# Editing a nanobody against the 3-isopropylmalate dehydratase small subunit

Target sequence: MGKIFRFGDDVNTDEIIPGRYNVTTDPKALAEHCFFEVRPDFSKTVKTGDFIVAGENFGCGSSREHAPIAIKASGVKAVIAKSFARIFYRNCINIGLPIMISDELYDLVQDGEEIEVNLKEGRINILKTGKDIRSQGFPEFILKIIDAGGIVNFLKNHDIGELEDGI

Starting nanobody, numbered sequentially along the chain: QWQLVESGGGLVQAGGSLRLSCTASGFTISGDFTAWYRQTAGNEREWVAFILDDGTAGYAKSVKGRFTISRDNAKNTVYLQMNSLKPEDTAVYYCATWRLGDIVRLPKLYWGQGTPVTVSS

Here is the predicted structure of the unmutated complex.
Amino acid sequence: MGKIFRFGDDVNTDEIIPGRYNVTTDPKALAEHCFFEVRPDFSKTVKTGDFIVAGENFGCGSSREHAPIAIKASGVKAVIAKSFARIFYRNCINIGLPIMISDELYDLVQDGEEIEVNLKEGRINILKTGKDIRSQGFPEFILKIIDAGGIVNFLKNHDIGELEDGI
Amino acid sequence: QWQLVESGGGLVQAGGSLRLSCTASGFTISGDFTAWYRQTAGNEREWVAFILDDGTAGYAKSVKGRFTISRDNAKNTVYLQMNSLKPEDTAVYYCATWRLGDIVRLPKLYWGQGTPVTVSS
């Protein structure tokens, strides 16, 4: 269960983390400035287990991992949007930031409302109304990467397959 | 119009090797995440290996050190090299692709029809 921070369409990576902070990879520094120019109260009010809910094309713009790192370091449990920019989606998987796709949620909730989310089953419960909705879940092999906290952690805790030339 | 076609299955003695192929037609496999699964009768499909769009690979514990996944982009094909095969590896092997668009709206896991592998003792 967590509180929703609701954003609109086309939230780009510079809105998520202003480009001047891309000189650091320190997660704490990135989290402190997450959404700083478009929602300056975010870093002060977000709690571990909260959610971002957005419209279309979340994470558009630059392909840098700083944006999903900033969001993950803020304690956000998942980002739920109508759609994602491809490279942002891939970067979230790579660093272990859960993401979900829902056509419905954005239009059914308001900023500050609470939801419960089951990532494995792709279920979202809206606490105010008790409504259950479904979202796109992950295939099991992707969930293993996310549950490990990203691809680097996954490879440390599992056998690493060596890359081979295409035979 | 889109297909994944597995090939290379068959009967092999324990300790032997097989190379499975998964060839895509109607789309380019290199931009997607690809996995091999296997299924025995009466059971759910079991994940075996994955290869990500950047070539990073991962393996289930049961096949680690024996199986290698790879990709040949020129042939639009993902391979599973299976060495040191055991009777427990007997299954129908499925290729699956987690397809992403330029804007990720409805990613889907697309499956091939499967290729049977029998490992005799």

All structures and changes in binding described here are computed predictions, not measurements.

## Variant 1

The nanobody receives Leu100Glu and Arg105Lys, both in CDR3. Leu100 lies against target Arg86 and Tyr89, while Arg105 forms a salt bridge with target Glu56.

Predicted affinity decreases sharply, and the starting design remains the baseline. No reliable complex emerges, but burying a carboxylate in place of leucine is a plausible cost.

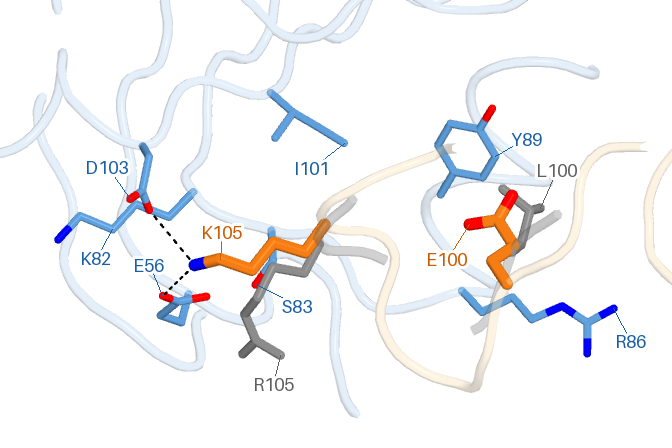
Leu100Glu and Arg105Lys near target Glu56, Arg86 and Tyr89, with old side chains gray, new ones orange and target residues blue. Dashes in these pictures mark polar contacts in a single prediction; the discussion ignores those that don't recur across predictions.

## Variant 2

Asp53Glu and Asp54Gln in CDR2 join Trp98Tyr and Leu100Glu in CDR3. Both aspartates pair with target Arg90, Trp98 touches target Phe138, Pro139 and Ile142, and Leu100 meets target Arg86 and Tyr89.

The result is a large decrease in predicted affinity, with no dependable pose. Leu100Glu is again a suspect, although it is never tested alone.

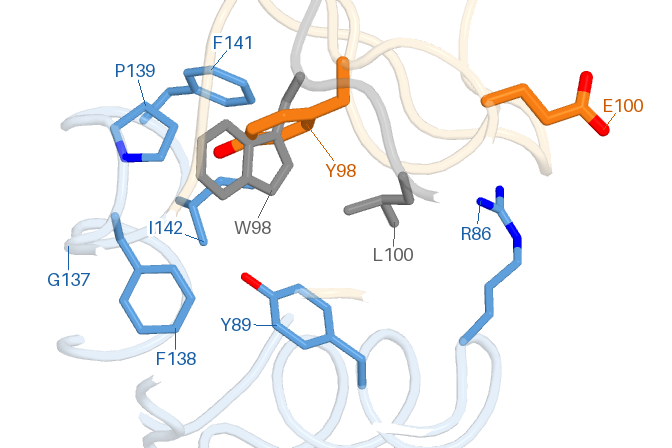
Trp98Tyr and Leu100Glu, overlaid on the baseline pose, near target Arg86, Tyr89 and Pro139.

## Variant 3

Thr34Ser changes a CDR1 residue with no steady target contact. Asp53Asn neutralizes a partner of target Arg86 and Arg90.

Predicted affinity increases, making this the baseline. Ser34 grazes target Phe141, and Asn53 rests against target Arg90 without a salt bridge. Binder Asp102 now pairs with target Arg86, which may compensate, though neither edit can be credited alone.

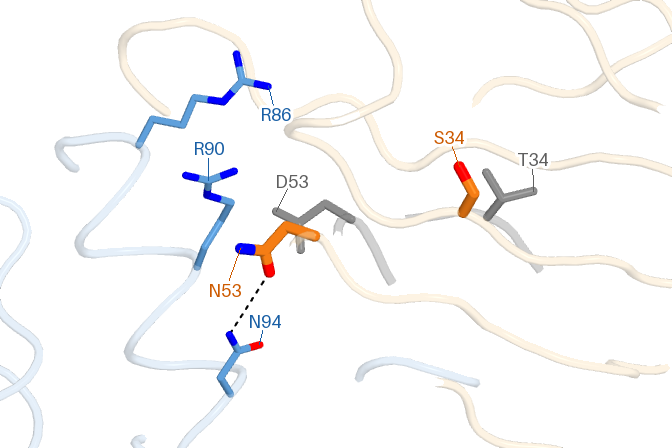
Asp53Asn and Thr34Ser with target Arg86, Arg90 and Asn94.

## Variant 4

Gly31Tyr in CDR1 accompanies Arg99Lys, Asp102Glu and Leu106Asn in CDR3. Gly31 makes backbone hydrogen bonds to target Arg86 and Arg90, and Asp102 pairs with the same Arg86. Arg99 has no steady partner, and Leu106 only brushes target Gln136.

Together the edits increase predicted affinity, and all are kept. Tyr31 leans on target Arg86, while Glu102 trades the salt bridge for a hydrogen bond between backbones. Positions 99 and 106 stay peripheral, so the gain may come from better packing around that arginine.

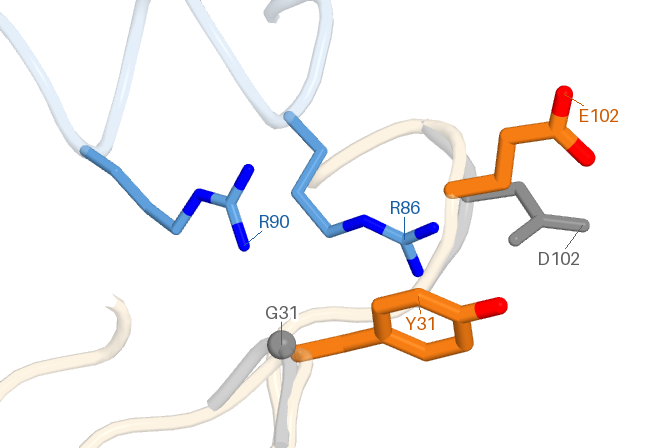
Gly31Tyr and Asp102Glu beside target Arg86 and Arg90.

## Variant 5

Asn53Asp restores the original residue beside target Arg90. Trp98Gln replaces a large ring touching target Tyr89, Ile93, Phe138, Pro139 and Ile142.

An increase in predicted affinity makes this the new baseline. Asp53 regains its salt bridges to target Arg86 and Arg90, and binder Asp54 also pairs with the latter. Gln98 covers less surface but hydrogen bonds to target Tyr89. Either the charge pairing or this new bond could account for the gain.

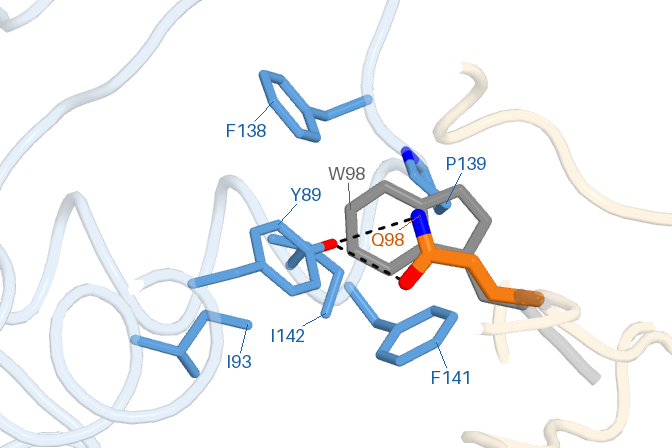
Trp98Gln among target Tyr89, Ile93, Phe138 and Pro139.

## Variant 6

Ile103Trp and Val104Leu enlarge neighboring CDR3 residues. Ile103 touches target Asn57. Val104 sits against target Arg86 and Tyr89, its backbone bonded to that of target Phe84.

Predicted affinity decreases greatly. The binder cannot be placed with confidence, perhaps because the added bulk keeps the backbones apart.

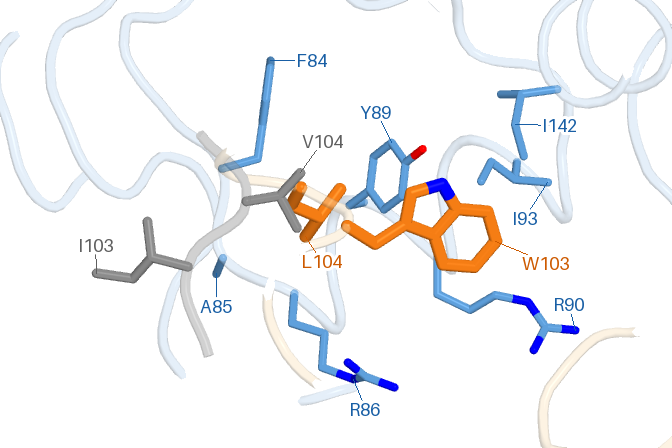
Ile103Trp and Val104Leu, overlaid on the baseline pose, near target Phe84, Arg86 and Tyr89.

## Variant 7

The edits are Tyr59Gln in CDR2, with Gln98Thr, Ile103Phe and Val104Lys. Tyr59 makes a backbone hydrogen bond to target His158. Gln98, Ile103 and Val104 engage target Tyr89, Asn57 and Phe84, respectively.

This combination brings a steep decrease in predicted affinity and leaves the pose uncertain. A lysine beside target Arg86 could be repelled, but the other edits may also contribute.

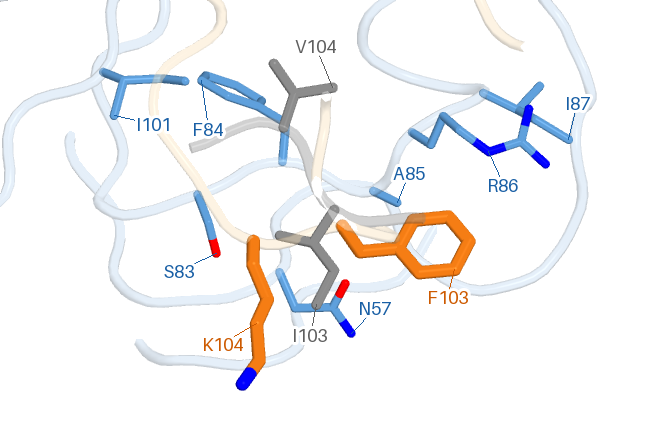
Ile103Phe and Val104Lys with target Asn57, Phe84 and Arg86.

## Variant 8

Tyr31Trp enlarges a residue whose backbone bonds to target Arg86. Arg105Leu replaces the side chain that pairs with target Glu56 and touches target Ser83.

Predicted affinity decreases substantially, and no trustworthy pose is found. Leucine cannot form the salt bridge, which may matter. Lysine keeps the charge in variant 1 and also fares poorly, though alongside another edit.

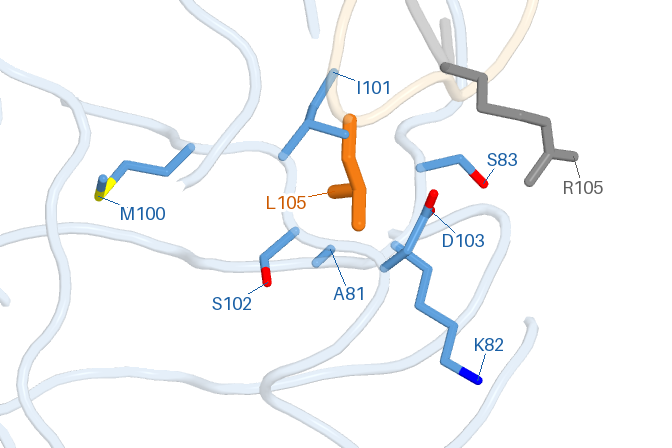
Arg105Leu, overlaid on the baseline pose, near target Lys82, Ser83 and Ile101.

## Variant 9

Asp54Ile and Ala57Arg in CDR2 come with Arg105Leu and Pro107Leu in CDR3. Asp54 and Arg105 pair with target Arg90 and Glu56, respectively. Ala57 grazes target Leu155, and Pro107 rests on target Ile101, Gln136 and Phe138.

A large decrease in predicted affinity follows. Without a reliable complex the cause is unclear, but replacing charged partners with hydrocarbon is a likely burden.

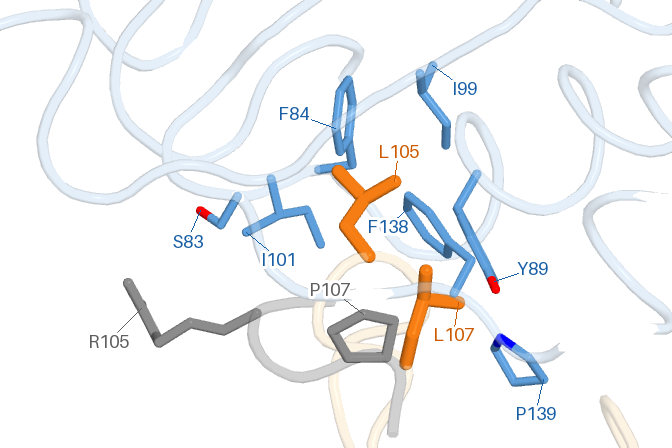
Pro107Leu and Arg105Leu, overlaid on the baseline pose, near target Ser83, Tyr89 and Ile101.

## Variant 10

Tyr31Arg is paired with Pro107Leu. Tyr31 holds target Arg86 through a backbone hydrogen bond, while Pro107 contacts target Ile101, Gln136 and Phe138.

Predicted affinity increases, and both edits enter the baseline. Leu107 reaches target Tyr89, Ile99, Ile101, Gln136 and Gly137, and both it and binder Arg105 gain backbone hydrogen bonds to that Gln136. Unlike proline, leucine offers a backbone NH and a projecting nonpolar side chain, which may explain the gain and suggests that other edits drive the loss in variant 9. Arg31 keeps the backbone bond and lies against target Arg86 despite their like charges, so its own effect is uncertain.

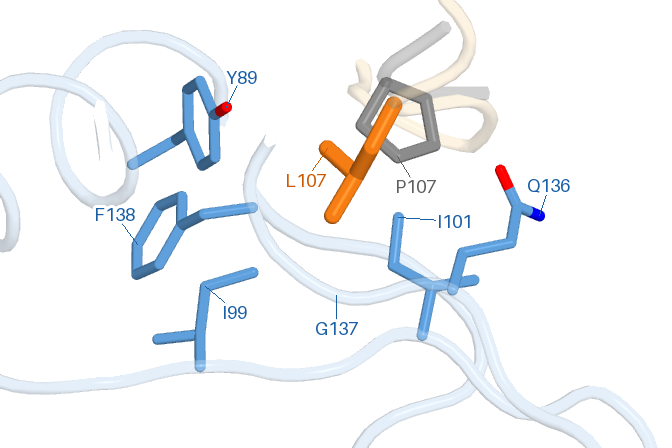
Pro107Leu among target Tyr89, Ile99, Ile101 and Gln136.

## Variant 11

Asp54Lys reverses the charge paired with target Arg90. Asn106Trp enlarges a residue that only skims target Ile101 and Gln136.

Predicted affinity decreases sharply, leaving no credible pose. Repulsion between the lysine and target Arg90 is plausible, as is crowding by the tryptophan.

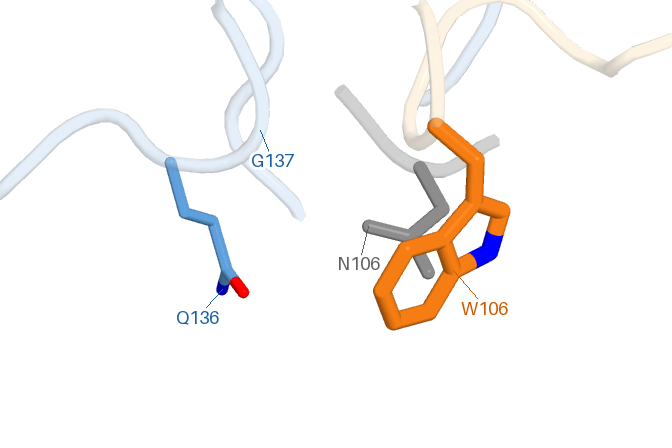
Asn106Trp beside target Gln136 and Gly137.

## Variant 12

This variant combines Phe50Thr, Asp54Asn, Ile103Val and Leu107Val. Phe50, in CDR2, nestles among target Phe141, Ile145, Ile151 and Phe154. Asp54 pairs with target Arg90, Ile103 touches target Asn57, and Leu107 reaches target Ile99 and Ile101.

The decrease in predicted affinity is large, and the binder shifts. Thr50 retains only target Phe141, Asn54 loses steady contact, Val103 makes only glancing contacts, and Val107 no longer reaches the target isoleucines. The shorter side chains probably leave hydrophobic surface uncovered, compounding the lost salt bridge.

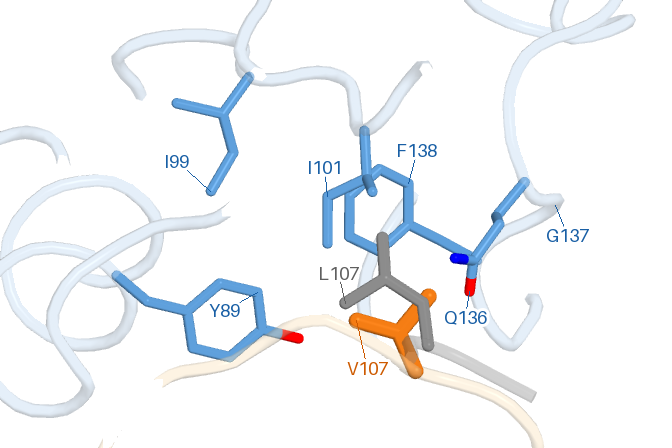
Leu107Val with target Tyr89, Ile99, Ile101 and Phe138.

## Variant 13

Gln98Val and Gly101Tyr both alter CDR3. Gln98 hydrogen bonds to target Tyr89 and touches target Pro139, whereas Gly101 just brushes target Arg86.

Predicted affinity decreases. Val98 contacts target Phe141 instead, and Tyr101 adds little contact. Binder Phe33 and Leu100 also lose touch with target Tyr89, suggesting that glutamine helps organize the packing around that ring.

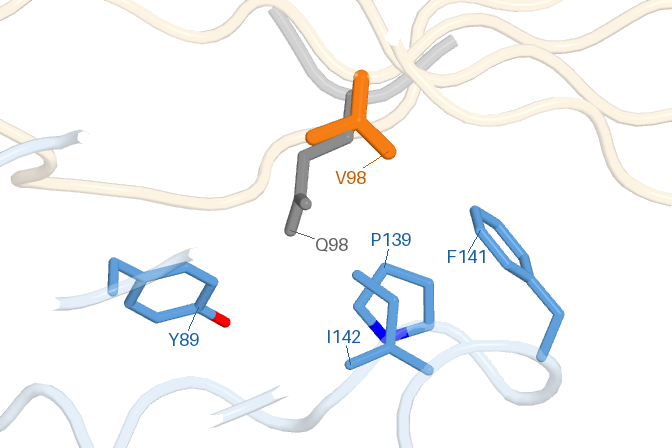
Gln98Val near target Tyr89, Pro139 and Phe141.

## Variant 14

Phe50Tyr adds a hydroxyl to the ring lying against target Phe141, Ile145, Ile151 and Phe154. Leu52Ile reshapes a CDR2 side chain touching target Arg90.

Although both edits are conservative, predicted affinity decreases greatly. Tyr50 loses target Ile151 and Phe154 and meets target Leu163, while Ile52 moves onto target Ile151. The hydroxyl may be poorly accommodated in this nonpolar patch, but its effect is not isolated.

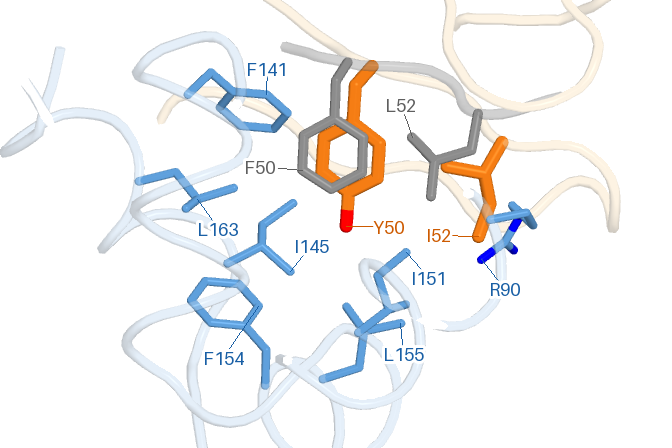
Phe50Tyr and Leu52Ile among target Arg90, Phe141, Ile151 and Phe154.

## Variant 15

Tyr59Thr accompanies Val104Tyr. In this baseline Tyr59 only grazes target His158, while Val104 contacts target Arg86 and Tyr89 and bonds to the backbone of target Phe84.

Predicted affinity decreases steeply. Thr59 skims target Glu162 and Leu163, and Tyr104 keeps the backbone bond but loses target Arg86. The binder shifts, taking its Phe33 away from target Tyr89, Arg90 and Ile93. As in variants 6 and 7, a residue larger than valine may fit poorly at position 104.

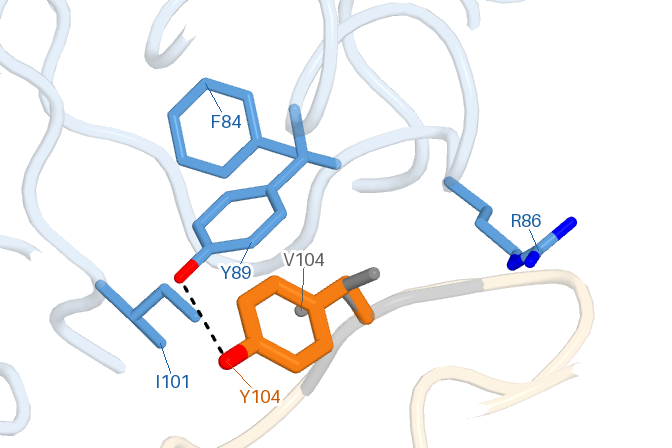
Val104Tyr beside target Phe84, Arg86 and Tyr89.

## The final design and what the target favors

Variant 10 is the best overall, with predicted affinity far above the start. It carries Gly31Arg, Thr34Ser, Trp98Gln, Arg99Lys, Asp102Glu, Leu106Asn and Pro107Leu.

Final sequence: QWQLVESGGGLVQAGGSLRLSCTASGFTISRDFSAWYRQTAGNEREWVAFILDDGTAGYAKSVKGRFTISRDNAKNTVYLQMNSLKPEDTAVYYCATQKLGEIVRNLKLYWGQGTPVTVSS

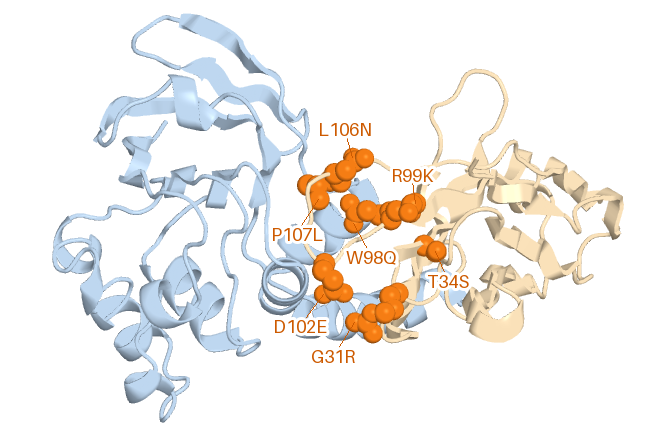
The final complex, with the target pale blue, the binder pale orange and side chains that differ from the start as orange spheres.

Because edits come in groups, preferences at single positions are inferred. The predictions favor well-fitted nonpolar side chains on the binder: Phe33 and Phe50 around target Phe141, Leu100 and a compact Val104 against target Arg86 and Tyr89, and Leu107 reaching target Ile99 and Ile101.

Around these, they favor matched polar partners: binder Asp53 and Asp54 facing target Arg90, binder Gln98 bonding to target Tyr89, binder Arg105 pairing with target Glu56, and CDR3 backbone bonds to target Phe84, Arg86 and Gln136. On the binder, they argue against a smaller or more polar residue at 50, an acid at 100, extra bulk at 104, and replacing Asp54 or Arg105.